# Minibinder variants against ribosomal protein eL31

The target is large ribosomal subunit protein eL31 from the TACK group.

Target sequence: MSAERVEAFRFRIGRLVRAKYPHKKRAARTVKLIREFVKRRIKLPEDAEIVVHPTLNEFIWSRGAKNPPRTVDVVVKVFKRKEKVRVDEREEEVERLRAVIYLAE

Starting minibinder: NKLSPEEKEEFRKLVKALIIMYAESESPEEDAKQINAPYLQRQPGFFELIEEIVKVLKETKDKKEKIKKAIEVLEKYLNQ

All structures and outcomes here are computed predictions, and no binding has been measured.

## Helix 2 and the target's N-terminus

Candidate 1 makes the mutation Asp31→Asn in the starting design. The binder's Asp31, on helix 2, forms a salt bridge with target Lys77 and rests against target Ala3, hydrogen bonding to its backbone. The candidate scores far below the start, which remains the running best. The variant cannot be placed reliably on the target. Asparagine has nearly the shape of aspartate but no charge, so losing the salt bridge is the likely cause.

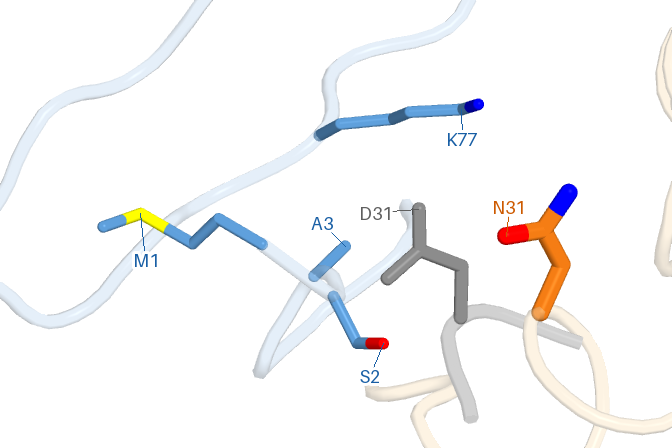
Asp31→Asn, with the old side chain in gray, the new one in orange, and target Met1, Ser2, Ala3 and Lys77 in blue. These views use one predicted model apiece and draw its polar contacts as dashes; some don't hold up in repeat predictions, and the text doesn't count them.

Candidate 2 is Gln34→Phe. This helix 2 glutamine lies along target Ala3, Glu4 and Arg5 and shares a backbone hydrogen bond with target Val6. Predicted binding is weaker, and the mutation is dropped. No dependable binding arrangement emerges, perhaps because an aromatic ring suits these charged neighbors less well than an amide does.

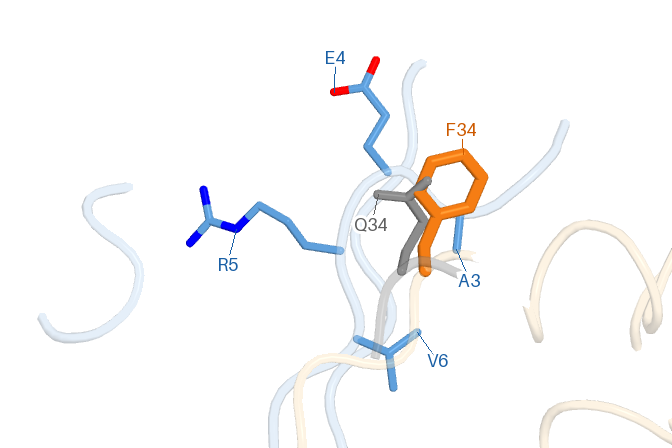
Gln34→Phe beside target Ala3, Glu4, Arg5 and Val6.

Candidate 3, Glu30→Asn, changes a helix 2 residue that only grazes target Ser2. It scores level with the running best, so glutamate stays. The asparagine settles against Ser2 and hydrogen bonds to the backbone of target Ala3, but these added contacts bring no evident gain.

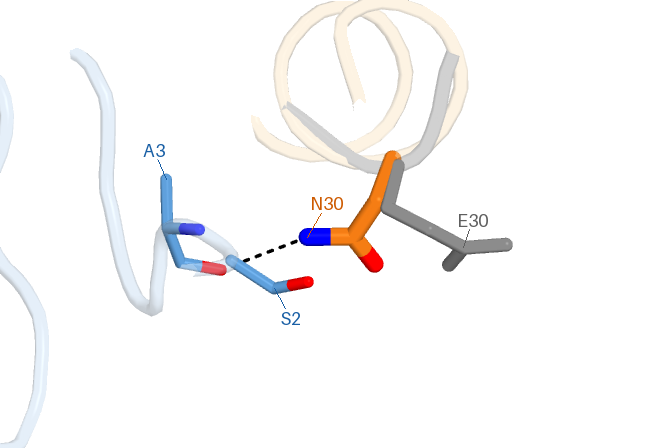
Glu30→Asn near target Ser2 and Ala3.

## Helix 1 on the target's strands, and helix 4

Candidate 4 is Met21→Lys on helix 1, where the methionine nestles among target Val6, Val75, Lys77 and Tyr102. The mutation is predicted to impair binding severely and is not kept. The binder's placement becomes uncertain. A plausible reason is the cost of burying a positive charge in a largely nonpolar patch, next to a target lysine.

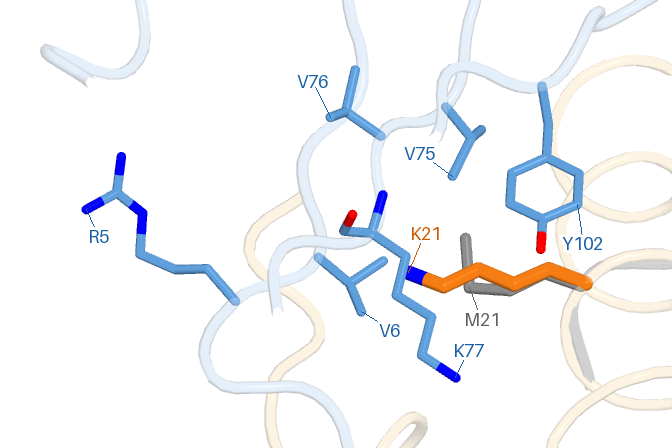
Met21→Lys, overlaid on the earlier design's pose, with target Val6, Val75, Lys77 and Tyr102.

Candidate 5 is Glu10→Arg. The binder's Glu10, on helix 1, makes a salt bridge with the target's Arg10. Predicted binding is much stronger, and this becomes the running best. The new arginine sits close to that same target arginine, replacing an opposite-charge pair with a like-charge one. Such a pair would ordinarily repel, so the contacts do not explain the gain.

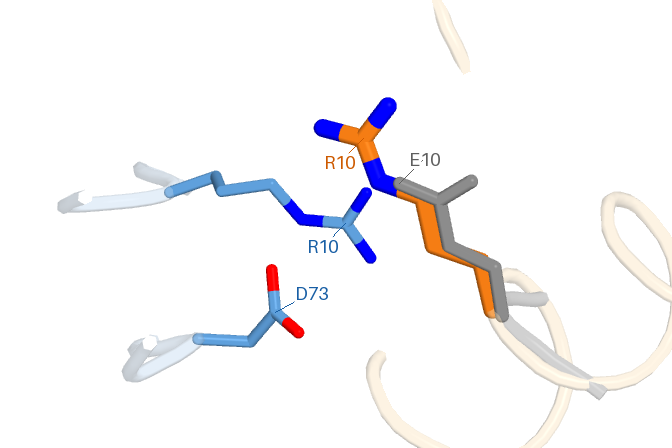
Binder Glu10→Arg with target Arg10 and Asp73.

Candidate 6 adds Leu57→Ile on helix 4, where the leucine has no persistent contact with the target. It scores above the running best and is carried forward with Glu10→Arg. The isoleucine also stays clear of the target. An effect on the binder's own packing is possible, but nothing at the interface accounts for the result.

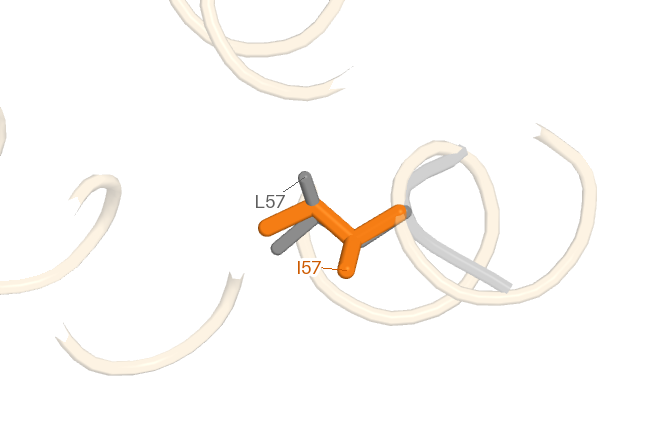
Leu57→Ile, with no target residue near enough to draw.

Candidate 7, Ile20→Tyr, replaces a helix 1 residue that leans on target Tyr102. Predicted binding weakens, and isoleucine is retained. The new tyrosine finds no lasting partner on the target, although binder Leu14 now reaches target Ala8 and binder Glu24 hydrogen bonds to target Tyr102. These gains apparently fail to make up for the lost aliphatic packing.

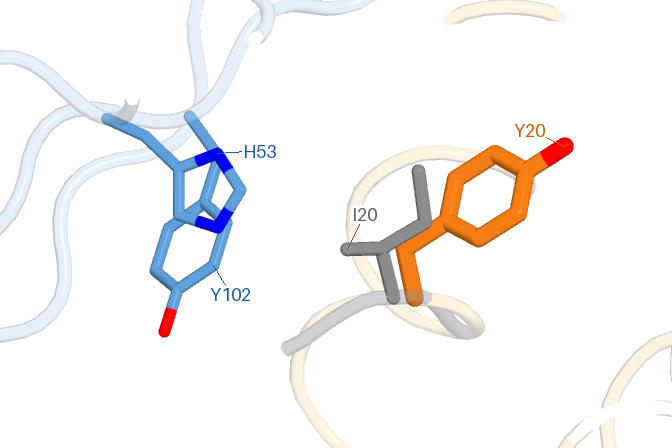
Ile20→Tyr alongside target His53 and Tyr102.

Candidate 8 is Leu14→Phe, at a helix 1 position touching target Ala104. It scores below the running best and is set aside. The ring keeps that contact and extends to target Ala8, Phe9, Asp73 and Val74. The broader contact does not itself explain the decline, though the ring may crowd the surface or shield Asp73 from water.

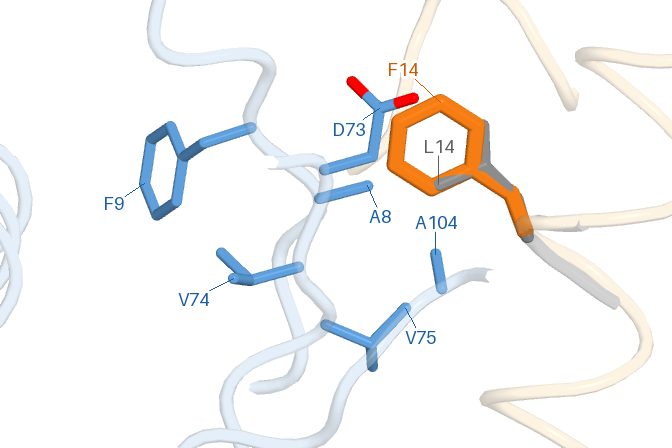
Leu14→Phe among target Ala8, Phe9, Asp73, Val74 and Ala104.

## Helix 2, its adjoining loop, and helices 1 and 5

Candidate 9 makes Ile35→Phe in the loop after helix 2, where the isoleucine touches target Val6. This is predicted to impair binding, so the running best stands. Phenylalanine still meets Val6, while binder Met21 gains contact with target Val75 and binder Asp31 packs against target Lys77. The contacts offer no clear reason for the loss.

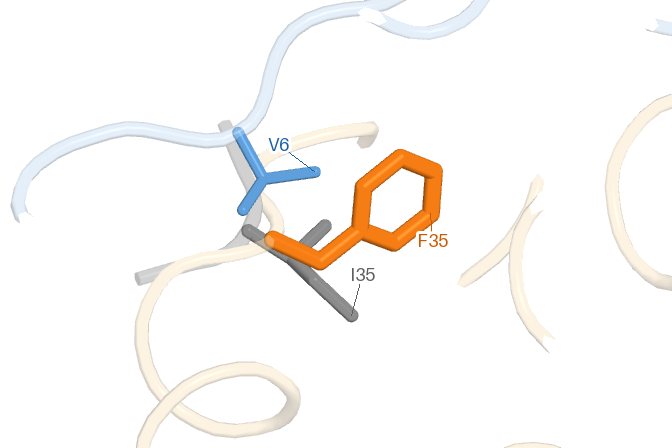
Ile35→Phe next to target Val6.

Candidate 10 is Asp31→Tyr, at the binder aspartate that pairs with target Lys77 and hydrogen bonds to the backbone of target Ala3. Predicted binding is far weaker, and aspartate stays. The tyrosine lies against target Val6, Lys77 and Phe79 without either polar interaction. Binder Ser25 gains a hydrogen bond to target Lys77 and binder Asn36 meets target Glu7, but binder Gln34 loses target Ala3 and Glu4, and binder Ile35 loses target Val6. Together with Asp31→Asn, this suggests that the site needs the carboxylate.

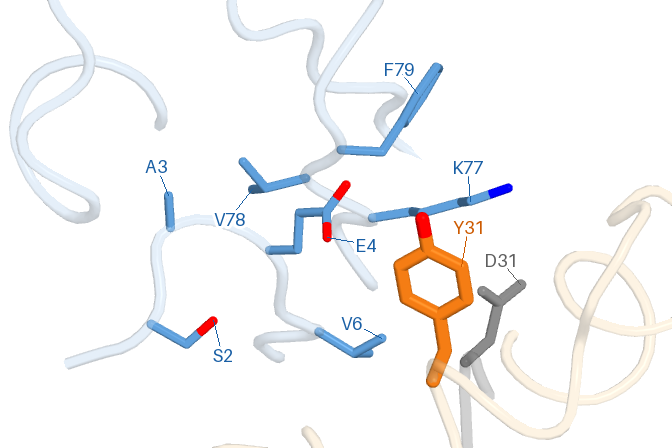
Asp31→Tyr with target Ala3, Glu4, Val6, Lys77 and Phe79.

Candidate 11 is Arg10→Ser. In the running best, the binder's Arg10 rests against the target's Arg10 despite their shared charge. The candidate scores far lower and is discarded. Serine hardly reaches the target arginine. Since arginine outperforms both glutamate and serine, its long reach and flat guanidinium group may matter more than charge pairing, though this remains tentative.

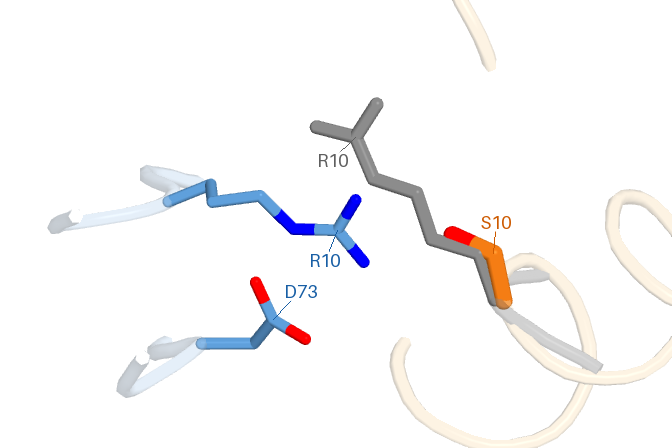
Binder Arg10→Ser with target Arg10 and Asp73.

Candidate 12, Asn79→Lys, alters a helix 5 residue with no regular target contact. Predicted binding is essentially unchanged, and the mutation is not adopted. Lysine does not engage the target either, consistent with a position outside the interface.

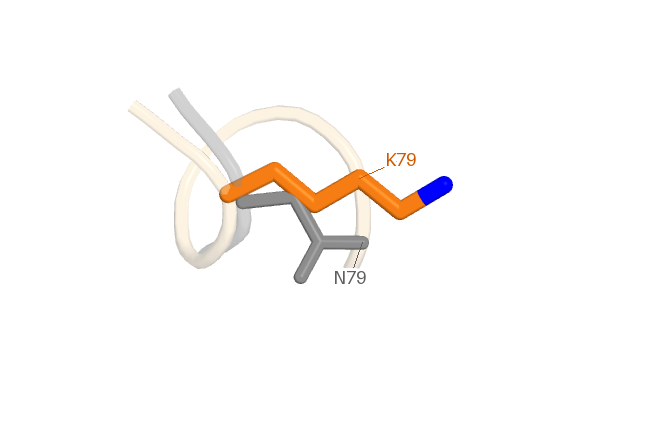
Asn79→Lys, with no target residue within drawing range.

Candidate 13 applies Gln34→Phe to the current running best, where the glutamine still lines target Ala3, Glu4 and Arg5 and bonds backbone to backbone with target Val6. It scores far below that design and is rejected. The phenylalanine retains all these contacts, so their loss cannot be the reason. As in candidate 2, a bulky nonpolar ring may be poorly suited to this polar stretch.

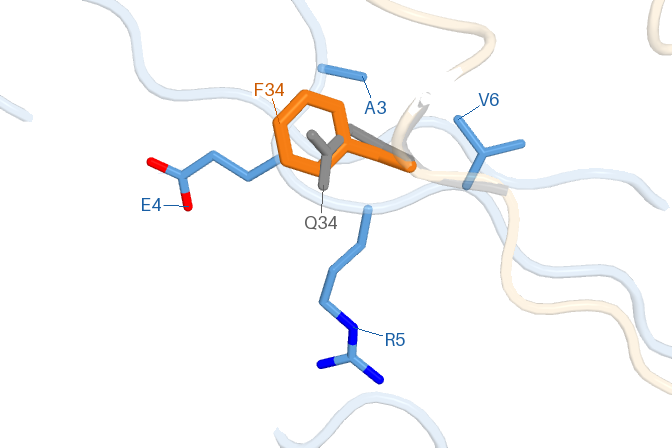
Gln34→Phe along target Ala3, Glu4, Arg5 and Val6.

Candidate 14, Gln34→Asn, shortens that same side chain along target Ala3 to Val6. The result is about equal to the running best, which keeps glutamine. Asparagine holds target Glu4, Arg5 and the backbone bond to Val6 but lets go of Ala3. Binder Asp31 also loses its packing and hydrogen bond with Ala3, while gaining packing against target Lys77. Polar character at position 34 seems to matter more than exact length.

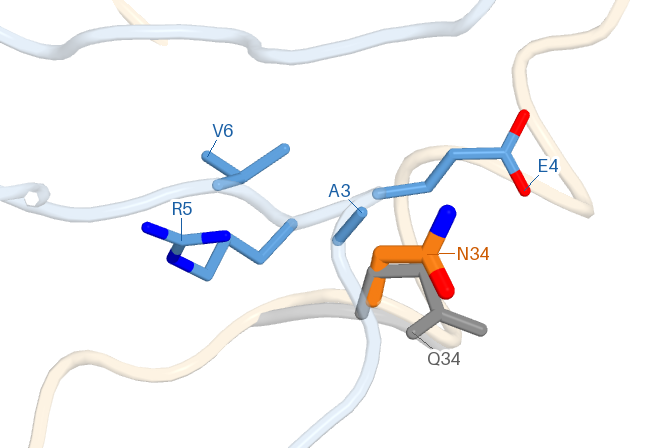
Gln34→Asn beside target Ala3, Glu4, Arg5 and Val6.

## Around target Val6, Ala8 and Lys77

Candidate 15 is Ala37→Ile, in the loop after helix 2, where the alanine just brushes target Ala8. The mutation is predicted to improve binding and joins Glu10→Arg + Leu57→Ile in the running best. Isoleucine packs against target Glu7 and Ala8, probably covering strand surface that a methyl group cannot reach. The gain comes even though binder Arg10 stops packing against target Arg10 and binder Ile35 leaves target Val6.

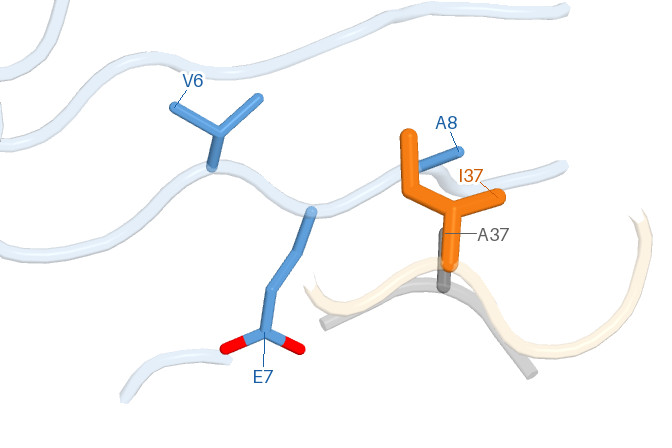
Ala37→Ile with target Val6, Glu7 and Ala8.

Candidate 16 is Met21→Leu. In the running best, this methionine contacts target Val6, Lys77 and Tyr102. Predicted binding holds steady, and methionine remains. Leucine touches the same residues. Set beside Met21→Lys, this suggests that the patch needs a hydrophobic side chain, though not methionine in particular.

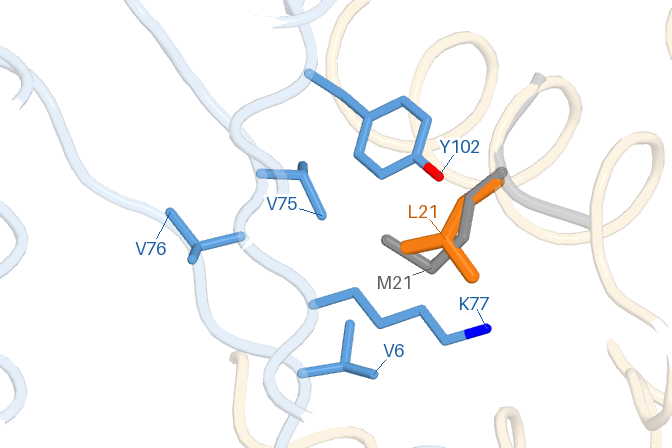
Met21→Leu among target Val6, Val75, Lys77 and Tyr102.

Candidate 17 tries Gln34→Asn with binder Ile37 in place, the glutamine again spanning target Ala3 to Arg5 and making its backbone bond to target Val6. It scores on a par with the running best and is not carried forward. Asparagine keeps all but the Ala3 contact, binder Asp31 also stops packing against Ala3, and binder Ile37 picks up target Val6. Packing against Ala3 again appears dispensable.

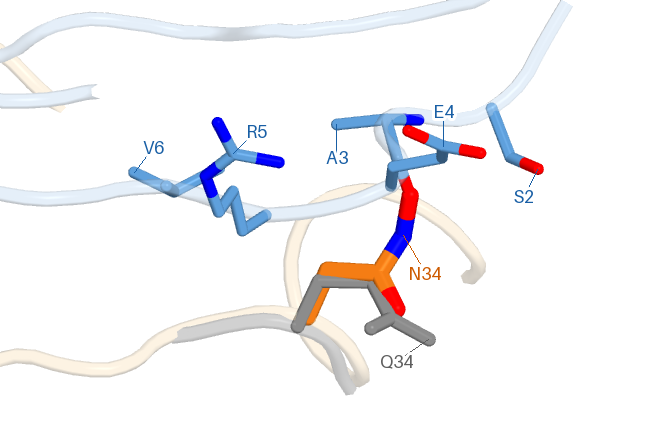
Gln34→Asn with target Ser2, Ala3, Glu4, Arg5 and Val6.

Candidate 18 is Ser25→Ala, in the loop after helix 1, where the serine makes only glancing contact with target Lys77. There is no appreciable change in predicted binding, so serine stays. Alanine's contact is just as marginal, which suggests that the hydroxyl contributes little.

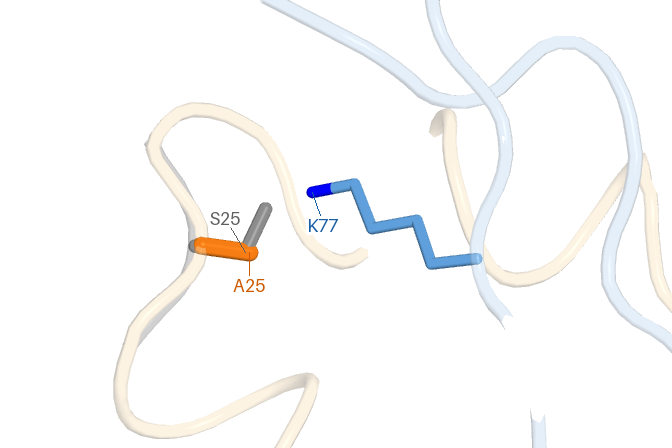
Ser25→Ala near target Lys77.

## The whole interface

The overall best is candidate 15, carrying Glu10→Arg + Ala37→Ile + Leu57→Ile. It scores far above the start, and its interface is predicted with confidence.

Final sequence: NKLSPEEKERFRKLVKALIIMYAESESPEEDAKQINIPYLQRQPGFFELIEEIVKVIKETKDKKEKIKKAIEVLEKYLNQ

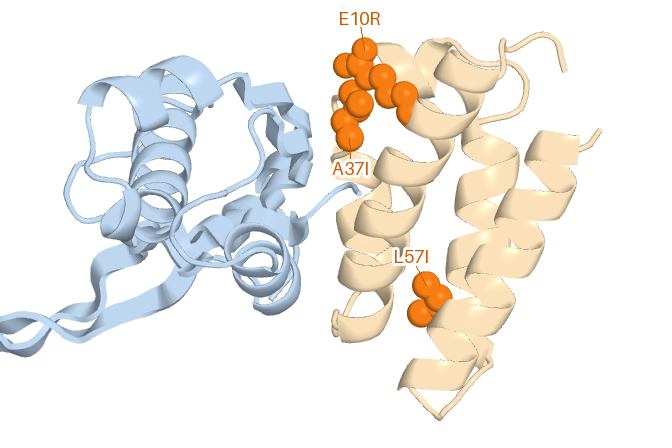
The final complex, with the target in pale blue, the binder in pale orange, and the side chains from Glu10→Arg + Ala37→Ile + Leu57→Ile as orange spheres.

The predictions favor a binder that covers the target's strands with aliphatic side chains. That means methionine or leucine at position 21 against target Val6, Lys77 and Tyr102, isoleucine at 20 against target Tyr102, and isoleucine at 37 against target Glu7 and Ala8. Beside these, they favor aspartate at 31 to pair with target Lys77, and glutamine or asparagine at 34 along target Glu4 and Arg5. Arginine at binder position 10 and isoleucine at 57 are also preferred, for reasons the contacts leave open.

In the modelled complex, the backbones of binder residues 34 and 36 hydrogen bond to target Val6. Binder Lys13 meets target Ala104 and Glu105, binder Ala17 meets target Val75 and Ala104, and binder Glu24 hydrogen bonds to target His53, though alternatives to these side chains are untested.

The predictions argue most strongly against removing the charge at binder position 31, placing lysine at 21, or replacing Arg10 with serine or glutamate. They also disfavor every aromatic replacement tried, at positions 14, 20, 31, 34 and 35, even where the ring touches more of the target.